Engineer: An isoleucine on a helix of the Bacillota phosphate transport regulator sits at the heart of this site, ringed by nonpolar side chains from a 74-residue minibinder.

The target is: MFFKKKDIFFETIILDVDNLKEAAYLFQEEIHNLHDSEHYAEKIKTLEDKGDGYTHTIMHALNRTFITPLEREDIFGLASKLDDVLDGIEACADRMELYNVKESDDYMKLFAQMIVNSVDEISFAIKLLVQKKMMEMSRHINRINELENEADQLLREAIKTLFEEIDNPILIIKKKDLYEVLESVTDACEDVADLLESLIMRNS

The starting binder is: SKAARRRARNERMFKKHYDFLMSIRRELLARAAAGDNSDEARQQRVQIEELLRIARRQYAEQGVADYVARVVAQ

Structure prediction before any mutation:
Amino acid sequence: MFFKKKDIFFETIILDVDNLKEAAYLFQEEIHNLHDSEHYAEKIKTLEDKGDGYTHTIMHALNRTFITPLEREDIFGLASKLDDVLDGIEACADRMELYNVKESDDYMKLFAQMIVNSVDEISFAIKLLVQKKMMEMSRHINRINELENEADQLLREAIKTLFEEIDNPILIIKKKDLYEVLESVTDACEDVADLLESLIMRNS
Amino acid sequence: SKAARRRARNERMFKKHYDFLMSIRRELLARAAAGDNSDEARQQRVQIEELLRIARRQYAEQGVADYVARVVAQ
Repeated sequence: MFFKKKDIFFETIILDVDNLKEAAYLFQEEIHNLHDSEHYAEKIKTLEDKGDGYTHTIMHALNRTFITPLEREDIFGLASKLDDVLDGIEACADRMELYNVKESDDYMKLFAQMIVNSVDEISFAIKLLVQKKMMEMSRHINRINELENEADQLLREAIKTLFEEIDNPILIIKKKDLYEVLESVTDACEDVADLLESLIMRNS
Repeated sequence: SKAARRRARNERMFKKHYDFLMSIRRELLARAAAGDNSDEARQQRVQIEELLRIARRQYAEQGVADYVARVVAQ
């Protein structure tokens, strides 16, 4: 890693993505432990608040720093899009508690794993960005896009199965909403990937 | 712009969810009109009204309360 002194922007972005990663893993744990969903939802909400704090730190530093390691709009945009992913994970956790979901199905577990995988790829890409290894980021960006495509396909399959196998319209509503909110997190991850791709194009 | 993009996404998500809930409500009422008044059917009609209330509250709390009100008023 090349740096002689710590950069507040890169340092804070790494903390932000590590916080996001913690939230994704807690959500995956929640999916397998729904008897304790309120506890997980509270923890994930705390991590969302912590992420807001990192965004504030970045905004404050942008006002006080003349020379930045990336375009200012890109620094803010990255923080903003990471916050969108974290907000999405918190929304999923909140929805599980709200609907009093007692047991996850296989689709919910697959979506949770795809979210974790996408956030891991975001983390790898951001760490490469901090190291100025932008050409190595592309494979992670490509993997995030593949995961969103896989999640979209999984959503279509899950909805089809739901309507074919479930007669209870109330259960259909709850599961359909849950699957759609889960899949939407991978859309937010793809937005991060799009920004990272733009960063590569501007800085290569 | 960030706030505008998030607002647009939340509005789209609410509308899609709300329209689906209303379609299910319509089906449950049609079943009631056709004579389906079992305890299960009655419970489902109560539950759909609760789910509609939950959807309105949840999305209003996500910064699109005016949009939610407009959609519900239709």

What holds them together?

Analyst: That isoleucine is target I173, met by F20, L21 and I24 from binder helix 1 and L51 from helix 2. Farther out, binder R5 and K16 form salt bridges with target D191 and E180. All structures and binding outcomes here are computed, not measured.

Engineer: What does the first trial, R56->I + Y67->F, do?

Analyst: Predicted binding is about unchanged, so neither edit is kept. These positions, on helices 2 and 3, have no lasting contact with the target before or after.

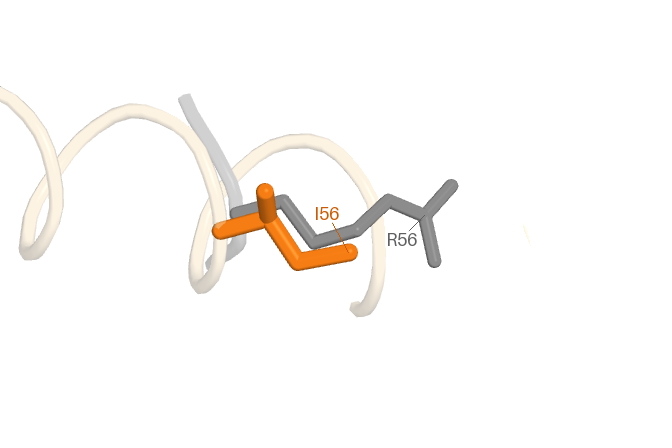
R56->I, with no target residue near enough to draw; close-ups show old side chains in gray, new ones in orange and target residues in blue. These views use one predicted model apiece and draw its polar contacts as dashes; the description keeps to bonds found in a majority of the models.

Engineer: And I48->L?

Analyst: It is predicted to strengthen binding, giving the best design so far. Both isomers only graze target I170 and I173 from helix 2. Leucine may suit the helix better, but the contacts don't explain the gain.

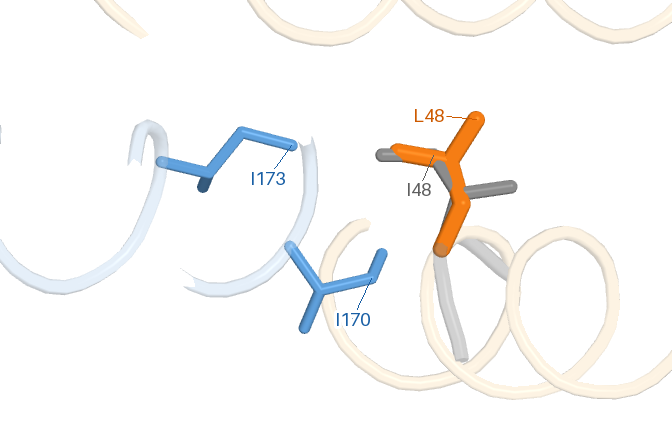
I48->L beside target I170 and I173.

Engineer: What about I24->V + Q62->A?

Analyst: The score is about level, and the pair is dropped. Valine still rests against target I173, suggesting position 24 tolerates a smaller side chain. Position 62 has no regular target partner.

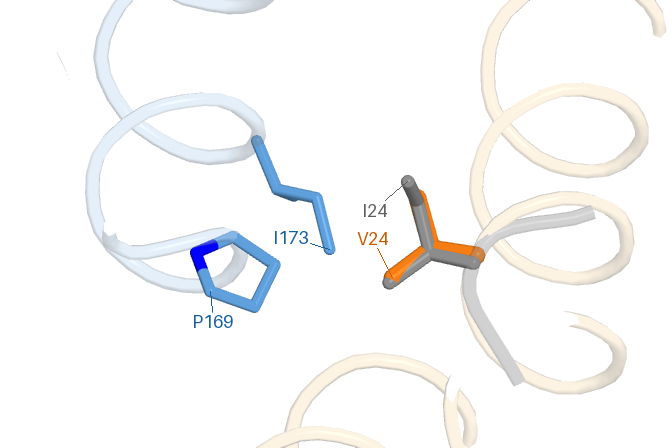
I24->V near target P169 and I173.

Engineer: How does R9->H + L51->I fare?

Analyst: The modelled interface deteriorates sharply, so both are discarded. Histidine loses R9's salt bridge to target D191. Isoleucine, branching closer to the backbone, keeps target I173 and K174 but loses Y99 and I170. Either edit could be responsible.

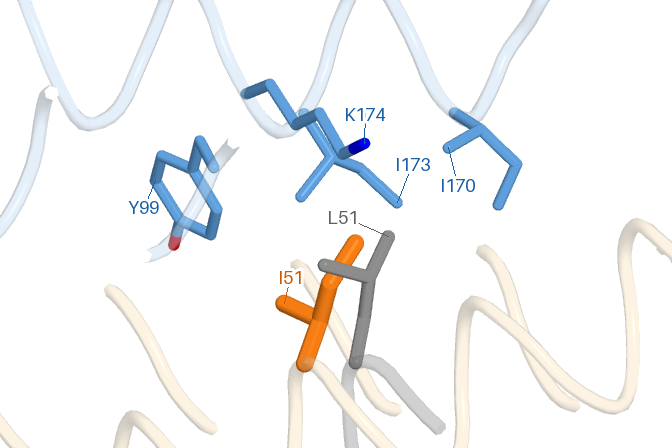
L51->I with target Y99, I170, I173 and K174.

Engineer: And V46->A + Q47->L?

Analyst: This is far inferior by the score, and the binder can no longer be placed reliably. Q47 lies against target I170 beforehand while V46 has no stable contact, making Q47->L the likelier cause, though unproven.

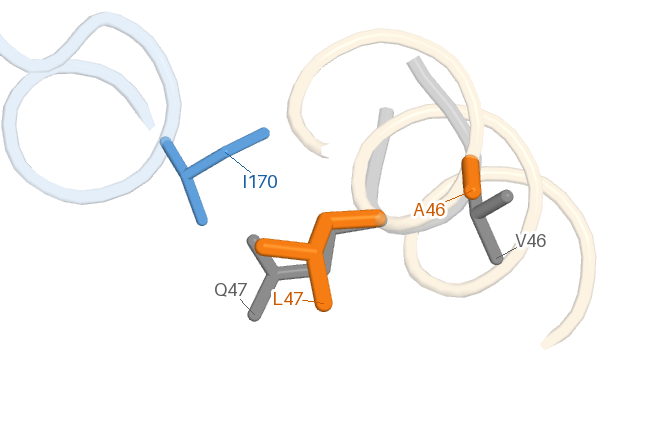
V46->A + Q47->L near target I170.

Engineer: What happens with H17->R + A33->D?

Analyst: It is expected to reduce affinity greatly. Of these helix 1 residues, only H17 meets the target, at D177. Arginine might seem a natural partner for aspartate, but the resulting pose is too uncertain to interpret.

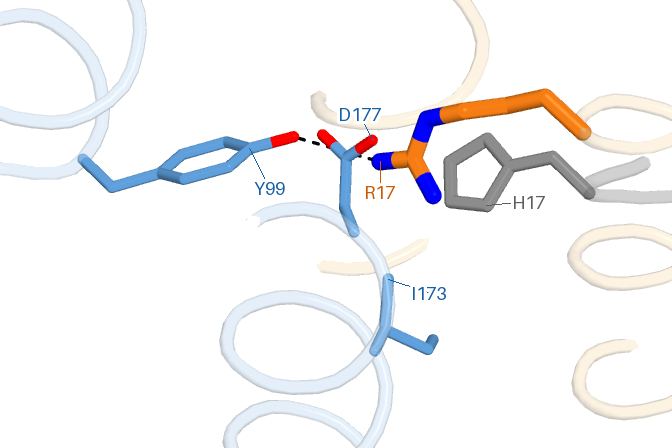
H17->R with target Y99, I173 and D177.

Engineer: And Q44->T + L51->H?

Analyst: The pair is predicted to weaken binding. The shorter threonine loses target P169, histidine loses target I170, and binder I24 comes away from target I173. Thinner coverage of this nonpolar patch is a plausible reason.

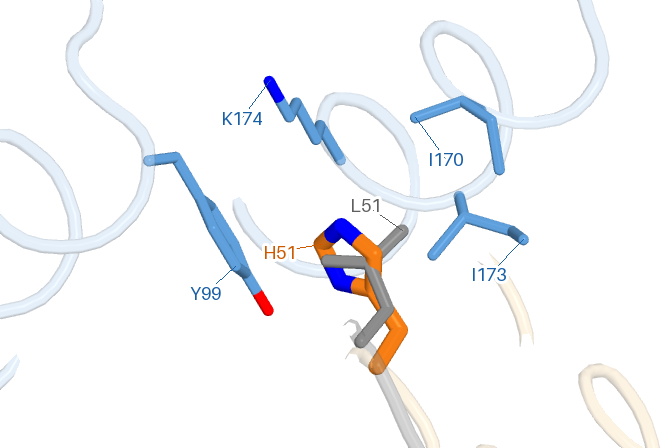
L51->H among target Y99, I170, I173 and K174.

Engineer: What comes of I24->T + L52->I?

Analyst: The modelled interface improves, and both edits join I48->L. Threonine keeps the contact with target I173, while position 52 stays out of the interface. The contacts reveal neither the reason nor which edit helps.

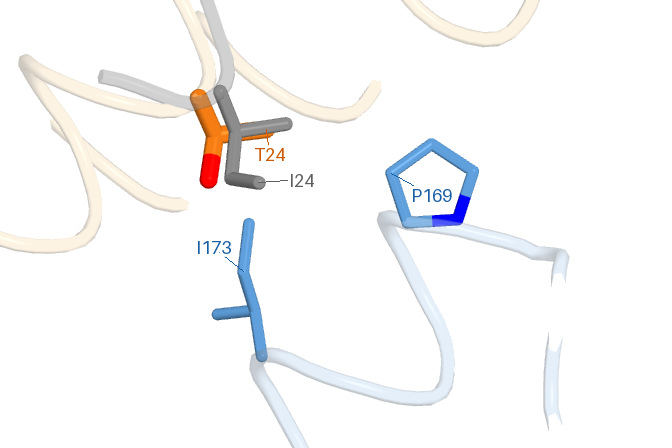
I24->T beside target P169 and I173.

Engineer: How about K2->L + F20->W?

Analyst: Predicted binding weakens greatly, despite added contacts. Leucine, in the opening loop, gains packing and a backbone hydrogen bond with target K81. Tryptophan meets the same target residues as phenylalanine: F163, I172, I173 and K176. Its larger ring may fit poorly, but the contacts don't show that.

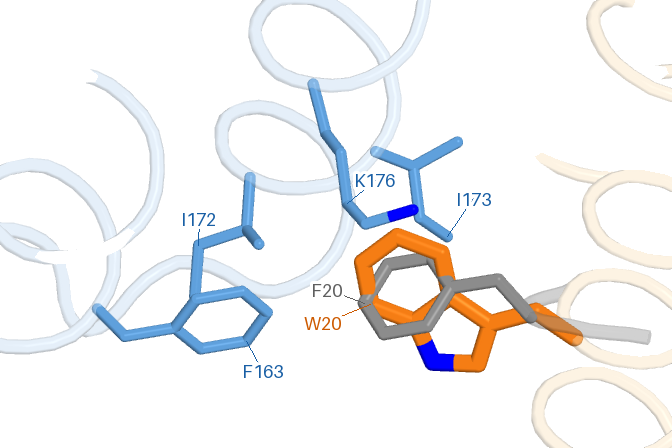
F20->W with target F163, I172, I173 and K176.

Engineer: And L28->F + L51->W?

Analyst: By the score it is far inferior. The binder adopts a different pose, with phenylalanine against target N63 and tryptophan against target L62 and R72. Perhaps the original site cannot accommodate the extra bulk.

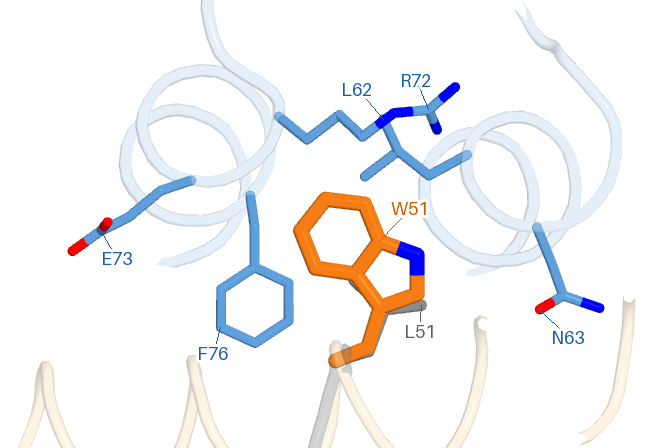
L51->W near target L62, N63 and R72, with the old binder laid onto the new pose.

Engineer: What does L28->M do alone?

Analyst: Expected affinity stays about the same, so leucine remains. Methionine turns a glancing contact with target P169 into fuller packing, without evident benefit.

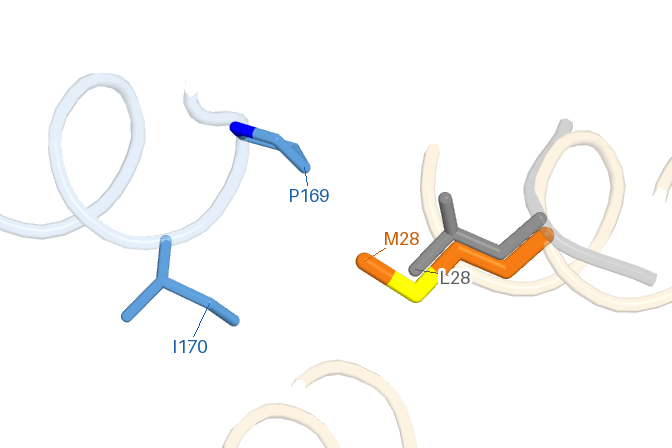
L28->M beside target P169 and I170.

Engineer: And E27->M + Q58->T?

Analyst: This is expected to enhance affinity and becomes the best design so far. Methionine on helix 1 settles against target P169, which glutamate does not engage. Threonine on helix 2 gives up hydrogen bonds to target D94 and R95. Covering the nonpolar proline ring may outweigh that loss, though neither edit is isolated.

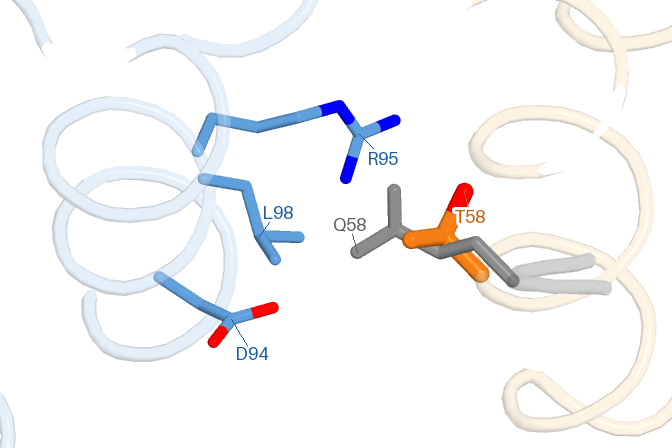
Q58->T near target D94, R95 and L98.

Engineer: What about Q47->E?

Analyst: The modelled interface holds steady, and glutamine stays. Glutamate has a similar shape and also lies against target I170, so the charge seems to matter little.

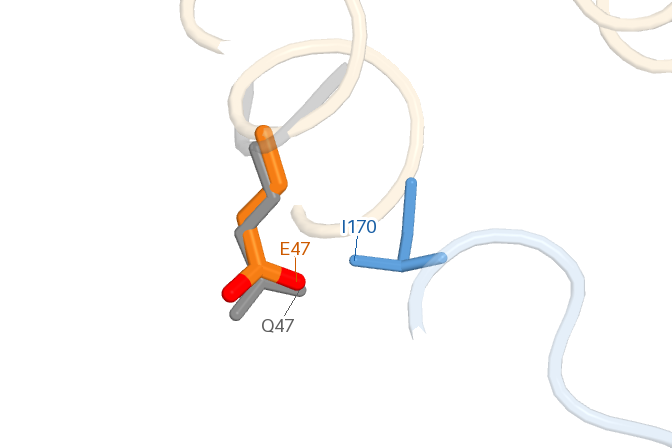
Q47->E beside target I170.

Engineer: And T24->I + Q47->Y?

Analyst: Together they are predicted to weaken binding severely. Positions 24 and 47 still meet target I173 and I170 respectively, so the contacts offer no explanation. Tyrosine and leucine at 47 both accompany large losses, hinting at a preference for a flexible polar side chain.

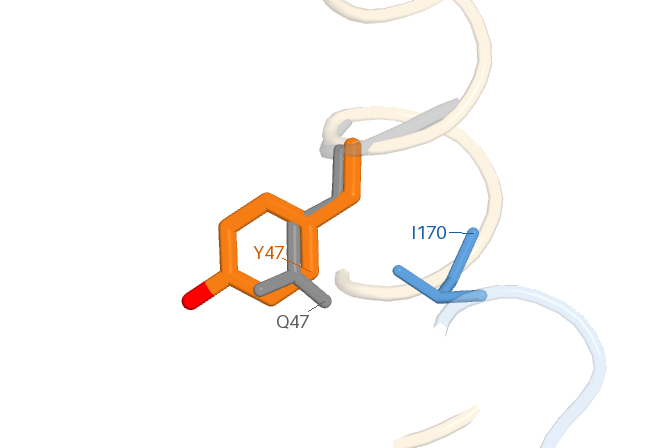
Q47->Y beside target I170.

Engineer: How does A55->D fare?

Analyst: It is inferior by the score. Unlike alanine, aspartate reaches the target from helix 2 and hydrogen-bonds to its Y99. However, it sits near target D177, and binder L51 loses target I170. Charge repulsion and disturbed packing probably outweigh the new bond.

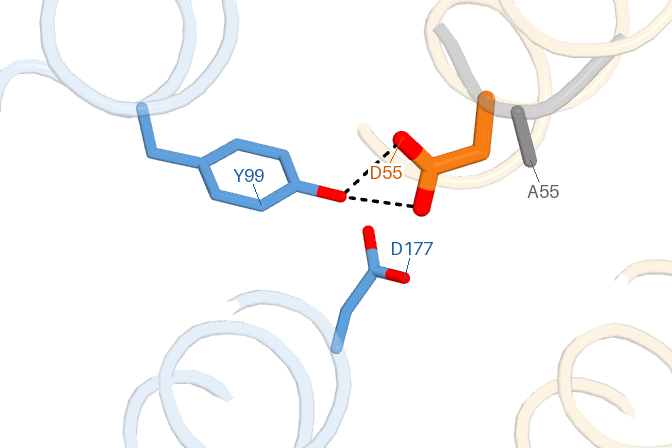
A55->D with target Y99 and D177.

Engineer: What about K2->N + H17->N?

Analyst: The modelled interface deteriorates. Position 2 trades packing against target G77 and K81 for contact with S80 and a hydrogen bond to K81. The smaller N17 only brushes target D177. Either change could be costly.

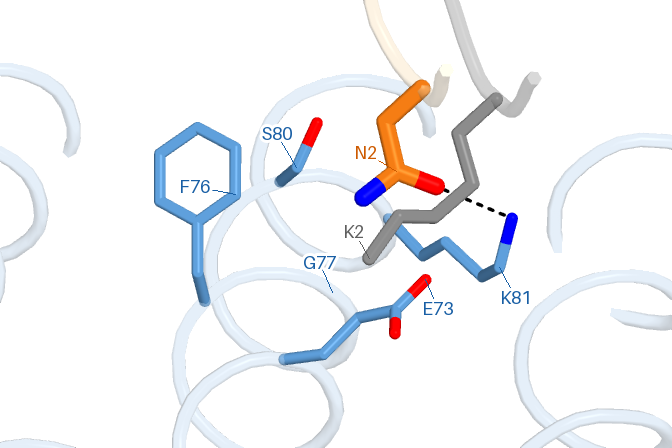
K2->N near target G77, S80 and K81.

Engineer: And T24->I + L48->I?

Analyst: Restoring these starting residues is expected to reduce affinity, so T24 and L48 stay. I24 adds contact with target P169, position 48 remains marginal, and binder R5 loses its bridge to target D191. The result agrees with the earlier gains, though local packing doesn't explain it.

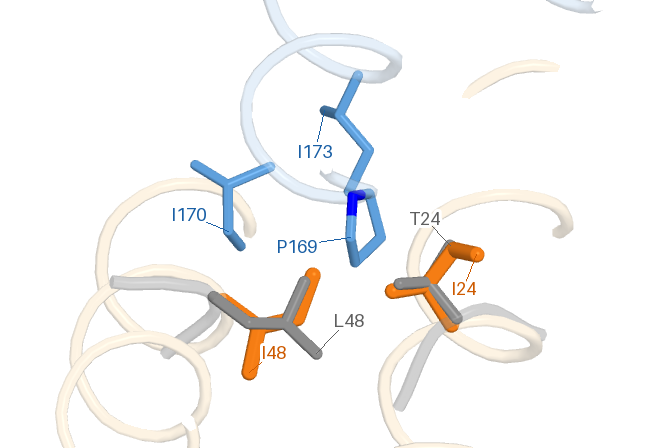
T24->I + L48->I with target P169, I170 and I173.

Engineer: What does A8->P + L29->Q do?

Analyst: It is superior by the score, and both are kept. Neither position engages the target, but the binder's N-terminal contacts shift. R5 switches its salt bridge from target D191 to D84, binder R7 also pairs with D84, and binder R9 leans against target D187. Proline at the start of helix 1 may reorient the adjoining loop, though L29->Q could contribute.

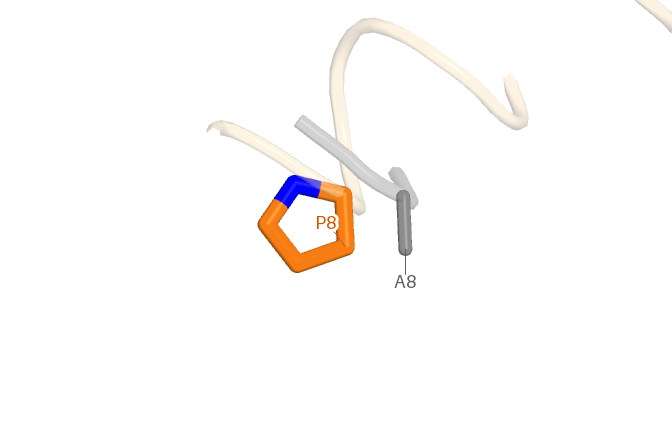
A8->P, with no target residue near enough to draw.

Engineer: Which design is best overall?

Analyst: The one carrying A8->P + I24->T + E27->M + L29->Q + I48->L + L52->I + Q58->T. It is far superior to the start by the score, and its interface is predicted with confidence.

Its sequence is: SKAARRRPRNERMFKKHYDFLMSTRRMLQARAAAGDNSDEARQQRVQLEELIRIARRTYAEQGVADYVARVVAQ

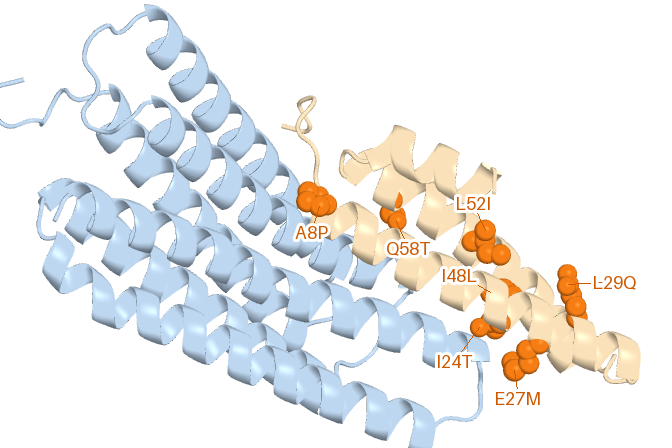
The final complex, with the target pale blue, the binder pale orange and side chains that differ from the start as orange spheres.

Engineer: So what does this target want from a binder?

Analyst: The predictions favor closely fitted, mostly nonpolar coverage of target P169, I170 and I173. Binder F20 and L51 make the broadest contacts, supported by L21, a small T24 and M27, with leucine preferred to isoleucine at 48. Binder Q44 and Q47 add polar side chains long enough to lie along the patch, and glutamate also serves at 47.

Along the target's acidic stretch, they favor positive partners: binder R5 and R7 for target D84, R9 for D187 and D191, and K16 for E180. Binder H17 rests against target D177, and binder M13 covers target V181 and S184.

They disfavor aspartate at binder position 55, near target D177. Less certainly, because these edits come in pairs, they disfavor replacing binder R9, H17 or L51, enlarging F20, or putting leucine or tyrosine at 47. Added contacts alone do not guarantee stronger predicted binding.